The target was thioredoxin from Actinomycetes.

Target sequence: MTTSDIVTCPDCGQKNRVPADASGTPRCGKCQTDLPWITTATDDDFDAIATHASLPVLVDLWAPWCGPCRVVEPGVARAAQERAGKLKVVKVNVDEAPQISQRFQARSIPMLVMLRNGNMVSQQVGATPPDQLMAFVDKAL

Starting sequence of the 74-residue minibinder: MSEALNRLYEIAKEVYNPFKLSIVYEVESGTASVYLGLGEDAFVIELTPEEIKRVLKLSEEEVEELKEIVKEFQ

Structure prediction before any mutation:
């Protein structure tokens, strides 16, 4: 069962439903602008949502107990917004995704991973300010 | 590769004791960038694949020695 997210169009305010495993790039149904794409995945649906995604994927590995993970949230949101149409963000709560955590060896979080065609191209550990996070993303686009 | 990243993070944390630390690893090139916040300053250390291998082979004694050297210049 694939979940959907509600995305408010930044240009016109239209609310759009975007399935987590949608193919292609989500666009606003009213004004056709590219939509920021942030979704979540667990062990059961990570391949459909992230591995098989056609766009480059920023995987944000986090946990509720991780104070420093809050530092990356503004940069993750900025990346989704400013690279709409070019990037898919997939947030993974490591407490609910032990197989994903083992795959990326997320022993220290926050951890960011860039995937391209399902392959890891770069990996980052530690609290990351927004400008550094944007550079990390842009290098892998 | 992820094991190397975890080990680099722990070594950098121990040697520098920074208030801000992140490390970026690039798979294709095998390089790493270490971002350090020390006092009011920010530093980036770029590591080649050979330098990463050397850092990963540091003994506990060598790490402690580097830690003392770094303390002296802070």
């Amino acid at each position: 069962m694939t979940t959907s997210d509600i995305v408010t169009c930044p240009d016109c305010g239209q609310k759009n439903r975007v399935p987590a495993d949608a193919s292609g790039t989500p666009r606003c149904g009213k004004c056709q602008t590219d939509l920021p794409w942030i979704t979540t995945a667990t062990d059961d649906d990570f391949d459909a949502i992230a591995t098989h995604a056609s766009l480059p994927v920023l995987v944000d590995l986090w946990a509720p107990w991780c104070g420093p993970c809050r530092v990356v949230e503004p940069g993750v949101a900025r990346a989704a917004q400013e690279r709409a149409g070019k990037l898919k963000v997939v947030k993974v709560n490591v407490d609910e995704a032990p197989q994903i955590s083992q795959r990326f060896q997320a022993r220290s979080i926050p951890m960011l991973v860039m995937l391209r065609n399902g392959n890891m191209v770069s990996q980052q550990v530690g609290a990351t300010p927004p400008d550094q996070l944007m550079a990390f993303v842009d290098k892998a686009l | 590769m992820s094991e190397a990243l975890n080990r680099l993070y722990e070594i950098a944390k121990e040697v520098y004791n920074p208030f801000k630390l992140s490390i970026v690893y690039e798979v294709e090139s095998g390089t790493a960038s270490v971002y350090l916040g020390l006092g009011e300053d920010a530093f980036v250390i770029e590591l080649t694949p050979e330098e990463i291998k050397r850092v990963l082979k540091l003994s506990e004694e060598e790490v402690e020695e580097l830690k003392e050297i770094v303390k002296e210049f802070q």

All structures and binding outcomes described here were model predictions, and experiments might show otherwise.

In round 1, the binder mutation S2->I moved predicted binding sharply downward. S2, in the first helix, had rested against target Q105 and hydrogen-bonded to target Q123, whereas the variant could not be placed on the target with confidence. Isoleucine is bulkier and has no hydroxyl, which suggested that this site favored a small polar residue. The starting design remained the current lead.

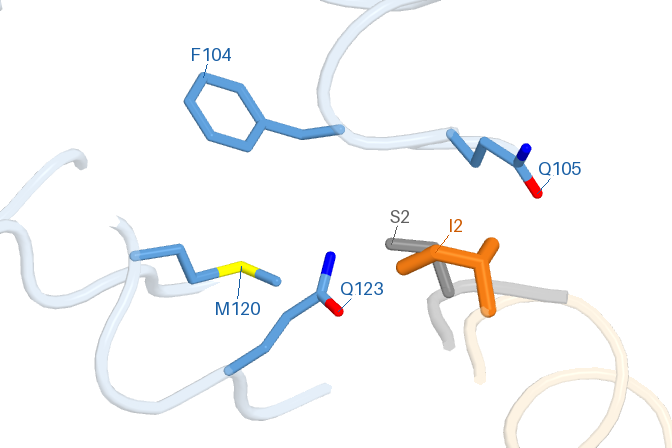
S2->I is overlaid on the earlier pose near target F104, Q105, M120 and Q123, with the old side chain gray, the new one orange and target residues blue. Here and below, any dashes link polar atoms that lie close in one sampled model; the text counts only contacts that most of the models share.

Round 2 assessed I23->V, and the binder was predicted to outperform the starting design. Both residues, in the binder's first strand, made the same backbone hydrogen bond with target V125. Elsewhere, binder L21 gained a backbone bond with target A127, and binder L5 reached target Q124. Valine is also a good strand former but is one carbon smaller, and may have let the paired strands settle together. This variant became the current lead.

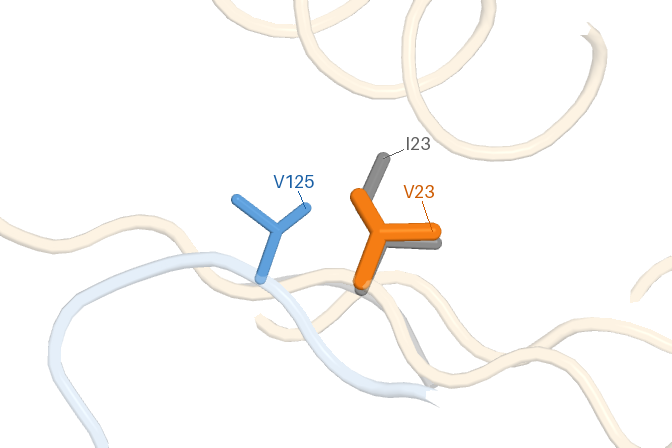
I23->V is shown beside target V125.

The N6->F variant of round 3 was expected to bind worse than the current lead. In the first helix, N6 had hydrogen-bonded to the backbone of target Q105 and lain against R107. Phenylalanine contacted target R107 and S108 but could not form that bond, and binder Y9 lost touch with S108. Nonpolar bulk was apparently a poor exchange for an amide along this polar loop, and N6 was kept.

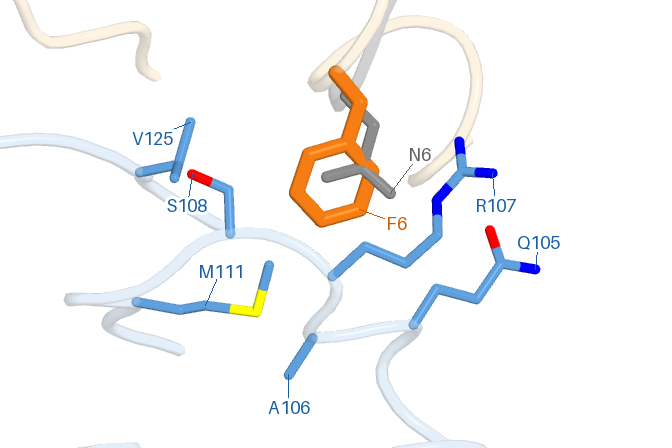
N6->F is shown by the target stretch from Q105 to S108, with M111 and V125.

In round 4, L5->F/Y9->S rendered the modelled binder much less adherent to the target. Phenylalanine retained leucine's contacts with target Q123, Q124 and V125, but serine only grazed V125, where tyrosine had covered S108, V125 and G126. Binder S2 lost its hydrogen bond and E3 its salt bridge to target R107, while binder E10, K13 and F19 gained contacts. Removing the tyrosine ring was a plausible cause, although the two helix mutations could not be separated. Neither was retained.

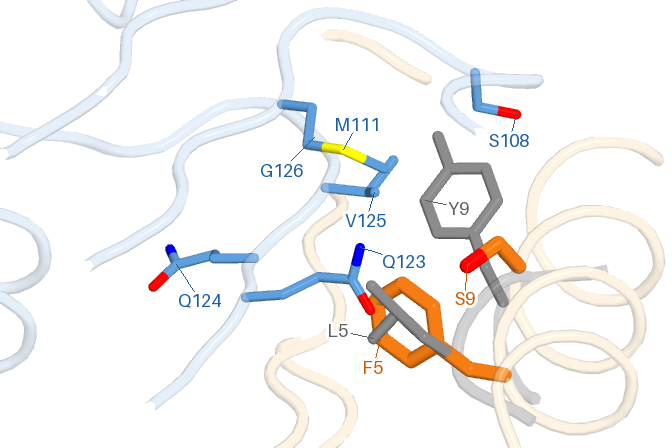
L5->F/Y9->S is shown near target S108, M111 and Q123 to G126.

Round 5 evaluated F19->Y/E26->Y, which helped predicted binding. Binder loop position 19 had no persistent target contact with either residue. In the first strand, E26 had lain against target K139, and tyrosine kept this contact while adding target S122, although binder Y9 withdrew from target S108. An aromatic ring can cover the aliphatic part of a lysine, offering a possible explanation, but this round alone could not apportion the credit. Both mutations entered the current lead.

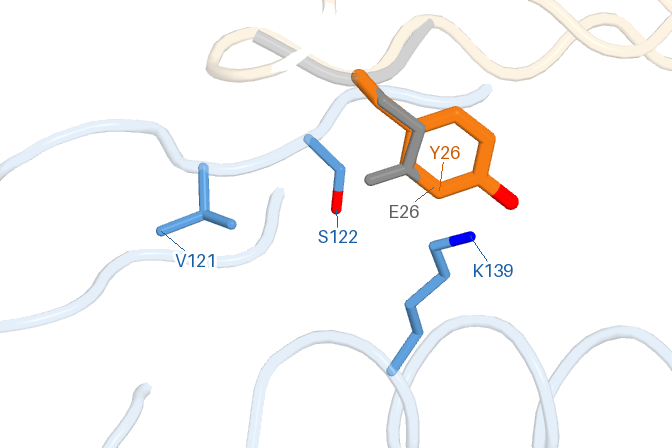
E26->Y is shown with target V121, S122 and K139.

Computationally, the binder carrying L5->D in round 6 bound very unfavorably compared with the current lead. L5 had packed from the first helix onto target Q123, Q124 and V125, and the variant yielded no reliable complex. Aspartate would put a charge where a nonpolar side chain had been sheltered, probably at a high cost in lost hydration. The mutation was discarded.

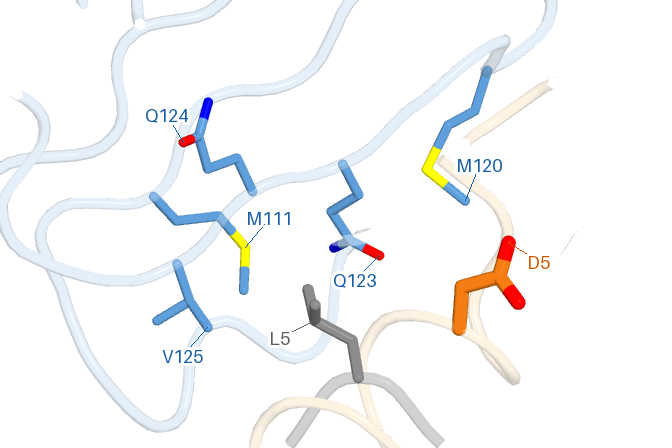
L5->D is overlaid on the earlier pose near target M111, M120 and Q123 to V125.

For Y9->N in round 7, the predicted direction of binding was steeply downward. Asparagine preserved the tyrosine's contact with target V125 and added a hydrogen bond to S108, while binder Y19 reached target G67 and P68 and binder L38 reached P129. These gains did not explain the decline. As with serine earlier, a small polar residue may have covered V125 less effectively than a ring. Y9 stayed.

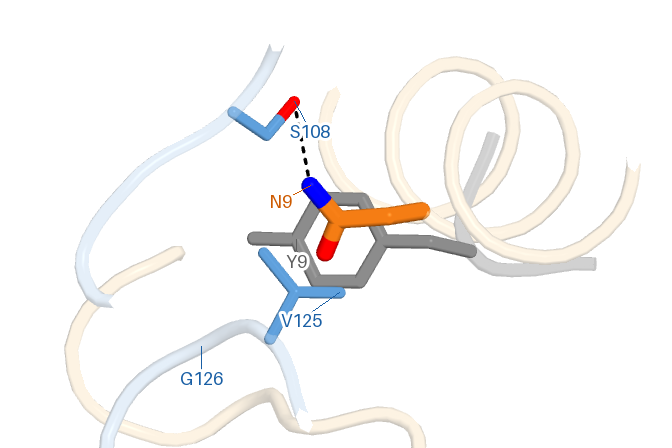
Y9->N is shown with target S108, V125 and G126.

When L5->N was assessed in round 8, it was predicted to fall far short of the current lead. Leucine's packing against target Q123 to V125 again gave way to an uncertain placement. Since asparagine is neutral, charge alone was unlikely to account for the aspartate result. The position more probably required a hydrophobic side chain, and leucine was retained.

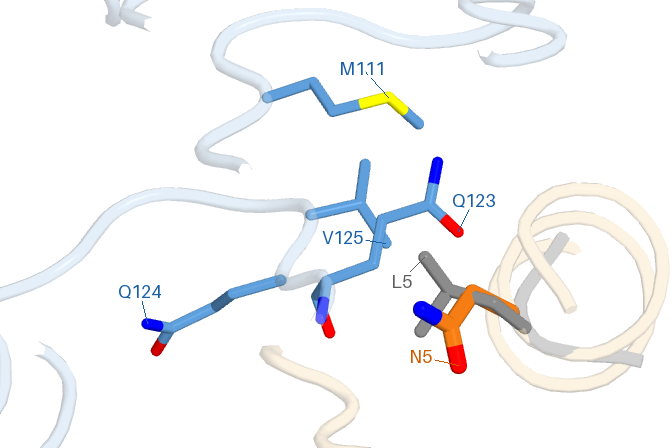
L5->N is overlaid on the earlier pose near target M111 and Q123 to V125.

The Y9->W/Y26->E variant of round 9 was expected to bind much worse. Tryptophan spread over target S108, V125 and G126, where tyrosine had contacted only V125, but glutamate gave up target S122 and kept only K139. Binder L5 lost target Q124, while binder Y19 and L38 gained contacts. Either an oversized ring at position 9 or the missing ring at 26 could have been responsible, and neither mutation was adopted.

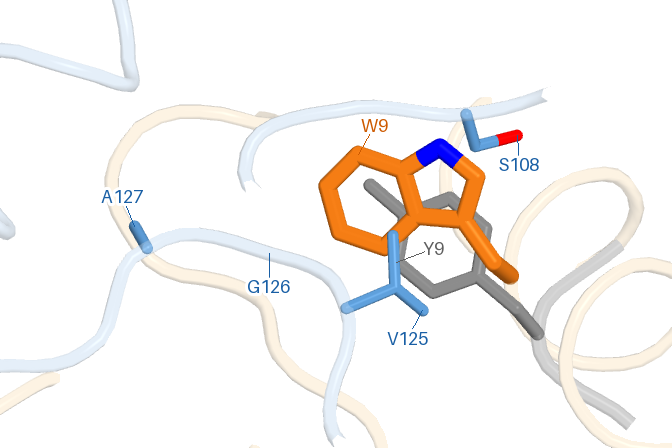
Y9->W is shown with target S108 and V125 to A127.

In round 10, Y26->E alone left the modelled binder far less adherent than the current lead. Binder position 26 again lost target S122 and retained K139, while binder Y9 regained target S108. This reversion isolated Y26 as important, implying that its broad ring served better than a negative charge, even beside a lysine. It could also account for round 9, leaving the effect of tryptophan unresolved. Y26 was kept.

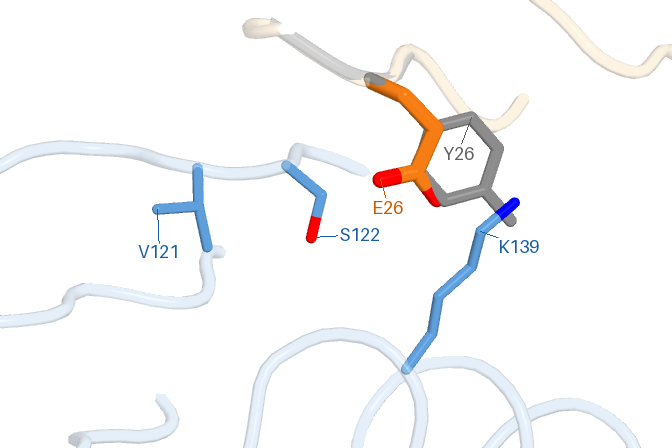
Y26->E is shown with target V121, S122 and K139.

Round 11 evaluated V23->Q, which badly hurt predicted binding. V23 had paired with target V125 through its backbone, and the variant had no dependable pose. Glutamine could in principle form the same bond, so the cause was probably indirect: a flexible polar side chain may have supported the binder's strand less well than the branched, nonpolar valine or isoleucine. The current lead was unchanged.

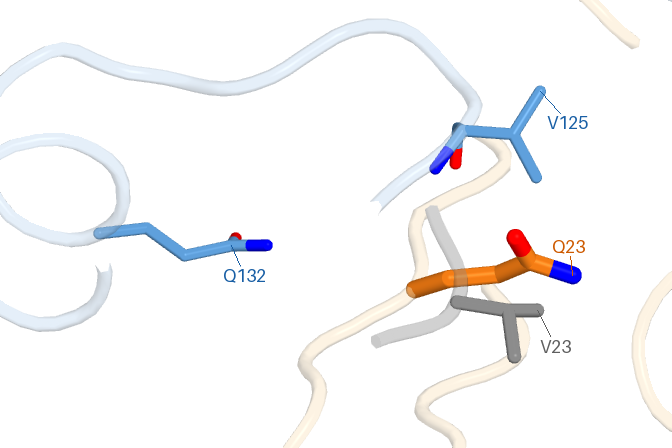
V23->Q is overlaid on the earlier pose near target V125 and Q132.

In the computation for round 12, the binder carrying Y35->F bound comparably to the current lead. Both residues lay against target Q132 from the binder's second strand, suggesting that the ring supplied the contact and the hydroxyl added little. The mutation was not carried forward.

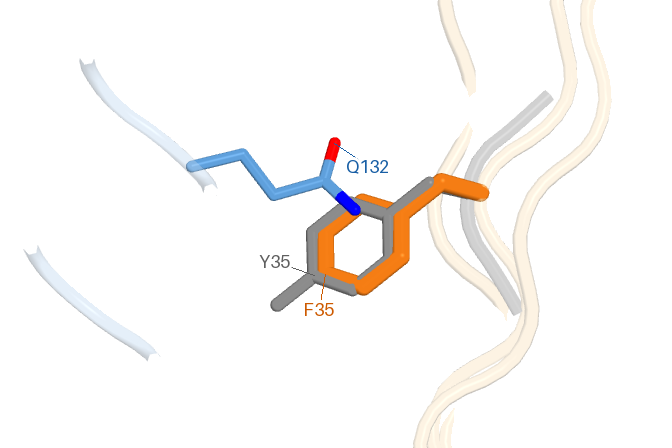
Y35->F is shown beside target Q132.

With S2->L/E10->D in round 13, predicted binding shifted strongly downward. Leucine merely brushed target Q105 and lacked the serine's hydrogen bond to Q123. Further along the helix, the shorter aspartate lost the marginal contact that E10 had made with target S108. The result agreed with round 1 in suggesting a need for serine's size or hydroxyl, though E10->D might also have contributed. Both were set aside.

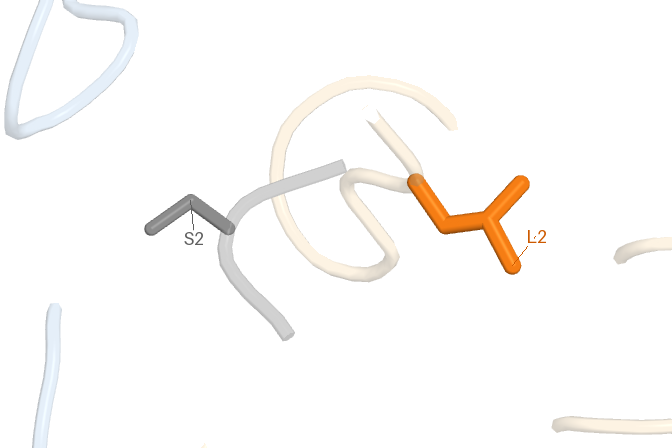
S2->L is shown with the earlier binder overlaid on the new pose, and no target residue near enough to be drawn.

Round 14 assessed E3->S, and the binder was predicted to perform like the current lead. E3, in the first helix, had only skimmed target Q105 and R107, and the variant made a backbone hydrogen bond to Q105 from this position. The glutamate's salt bridge in the starting design had already lapsed, so its side chain probably had little to lose. E3 remained.

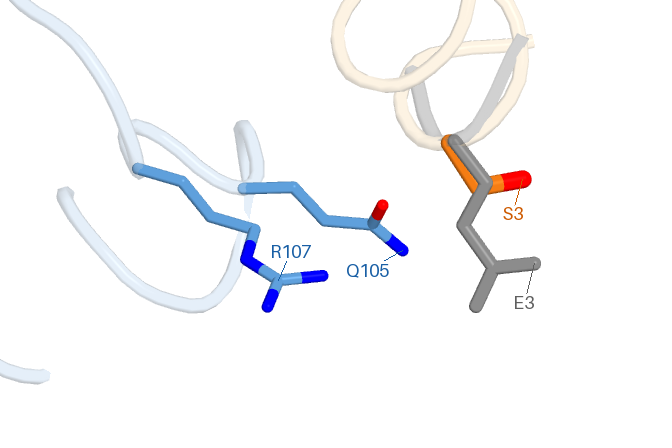
E3->S is shown with target Q105 and R107.

The K13->R variant of round 15 was expected to bind much better than the current lead. Lysine, in the first helix, had made no lasting target contact, and arginine only just reached target S108, too little to explain the gain directly. However, binder E10 formed a salt bridge with target R107, binder Y9 met target S108 and binder Y19 met target G67, although L5 lost Q124. Arginine keeps the positive charge on a broader group and may have helped position its helix neighbors. This variant became the current lead.

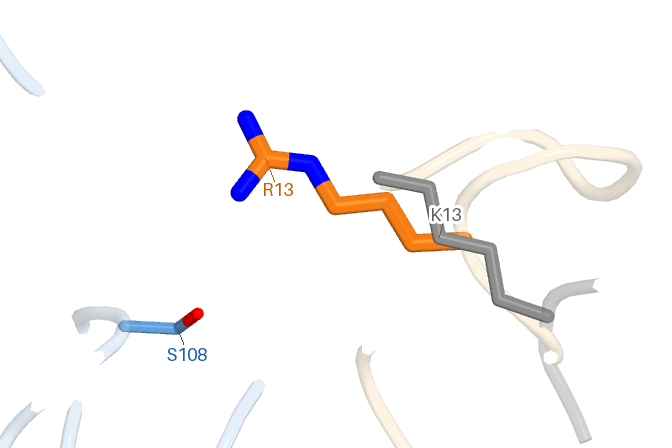
K13->R is shown beside target S108.

In round 16, V23->H/Y35->N made the modelled binder much less adherent. V23 had paired with target V125 and Y35 had rested on target Q132, but the variant could not be positioned reliably. Histidine echoed the earlier polar substitution at 23, while asparagine removed the ring that phenylalanine had preserved at 35. Either could have been responsible, and neither was kept.

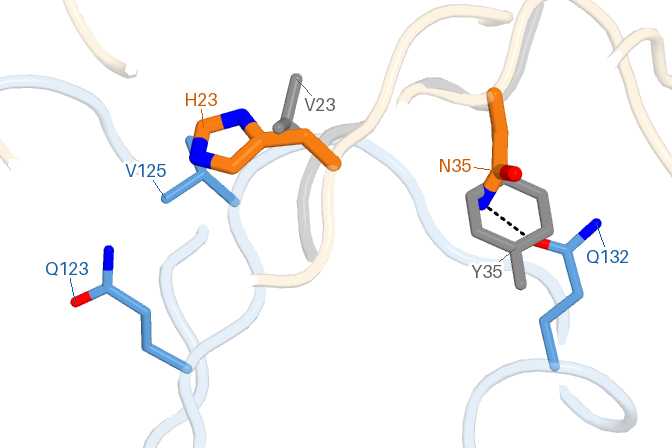
V23->H/Y35->N is shown near target Q123, V125 and Q132.

The best design overall was that of round 15, carrying K13->R/F19->Y/I23->V/E26->Y. It had a confidently modelled interface and was predicted to bind far better than the starting design.

Final sequence: MSEALNRLYEIAREVYNPYKLSVVYYVESGTASVYLGLGEDAFVIELTPEEIKRVLKLSEEEVEELKEIVKEFQ

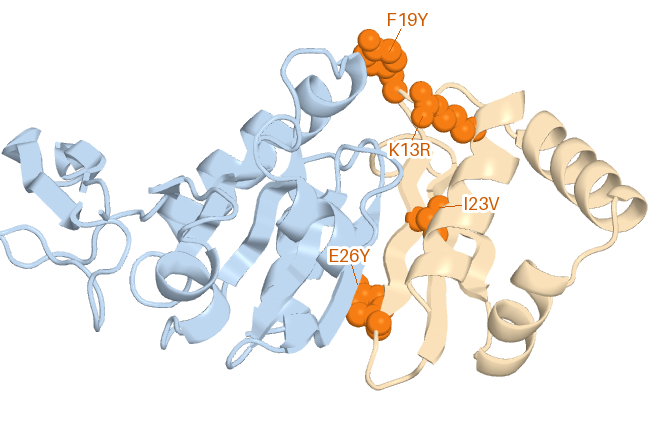
The whole final complex is shown with the target pale blue, the binder pale orange and the side chains that differ from the start as orange spheres.

Taken together, the predictions favored a binder that paired its backbone with the target, through L21, V23, Y25 and V27 opposite target A127, V125, Q123 and V121. Along this strand, they preferred a compact, branched nonpolar residue at 23 and tyrosine at 26 against target S122, F136 and K139. On the binder's helix, they favored hydrophobic L5 and aromatic Y9 over target V125, small hydrogen-bonding residues at 2 and 6 near target Q123 and Q105, and arginine at 13, which accompanied a salt bridge from E10 to target R107. Position 3 tolerated serine and position 35 phenylalanine, while no benefit of Y19 itself was established. The predictions argued against bulky nonpolar residues at 2 and 6, polar replacements at 5 and 23, small polar residues at 9, and glutamate at 26.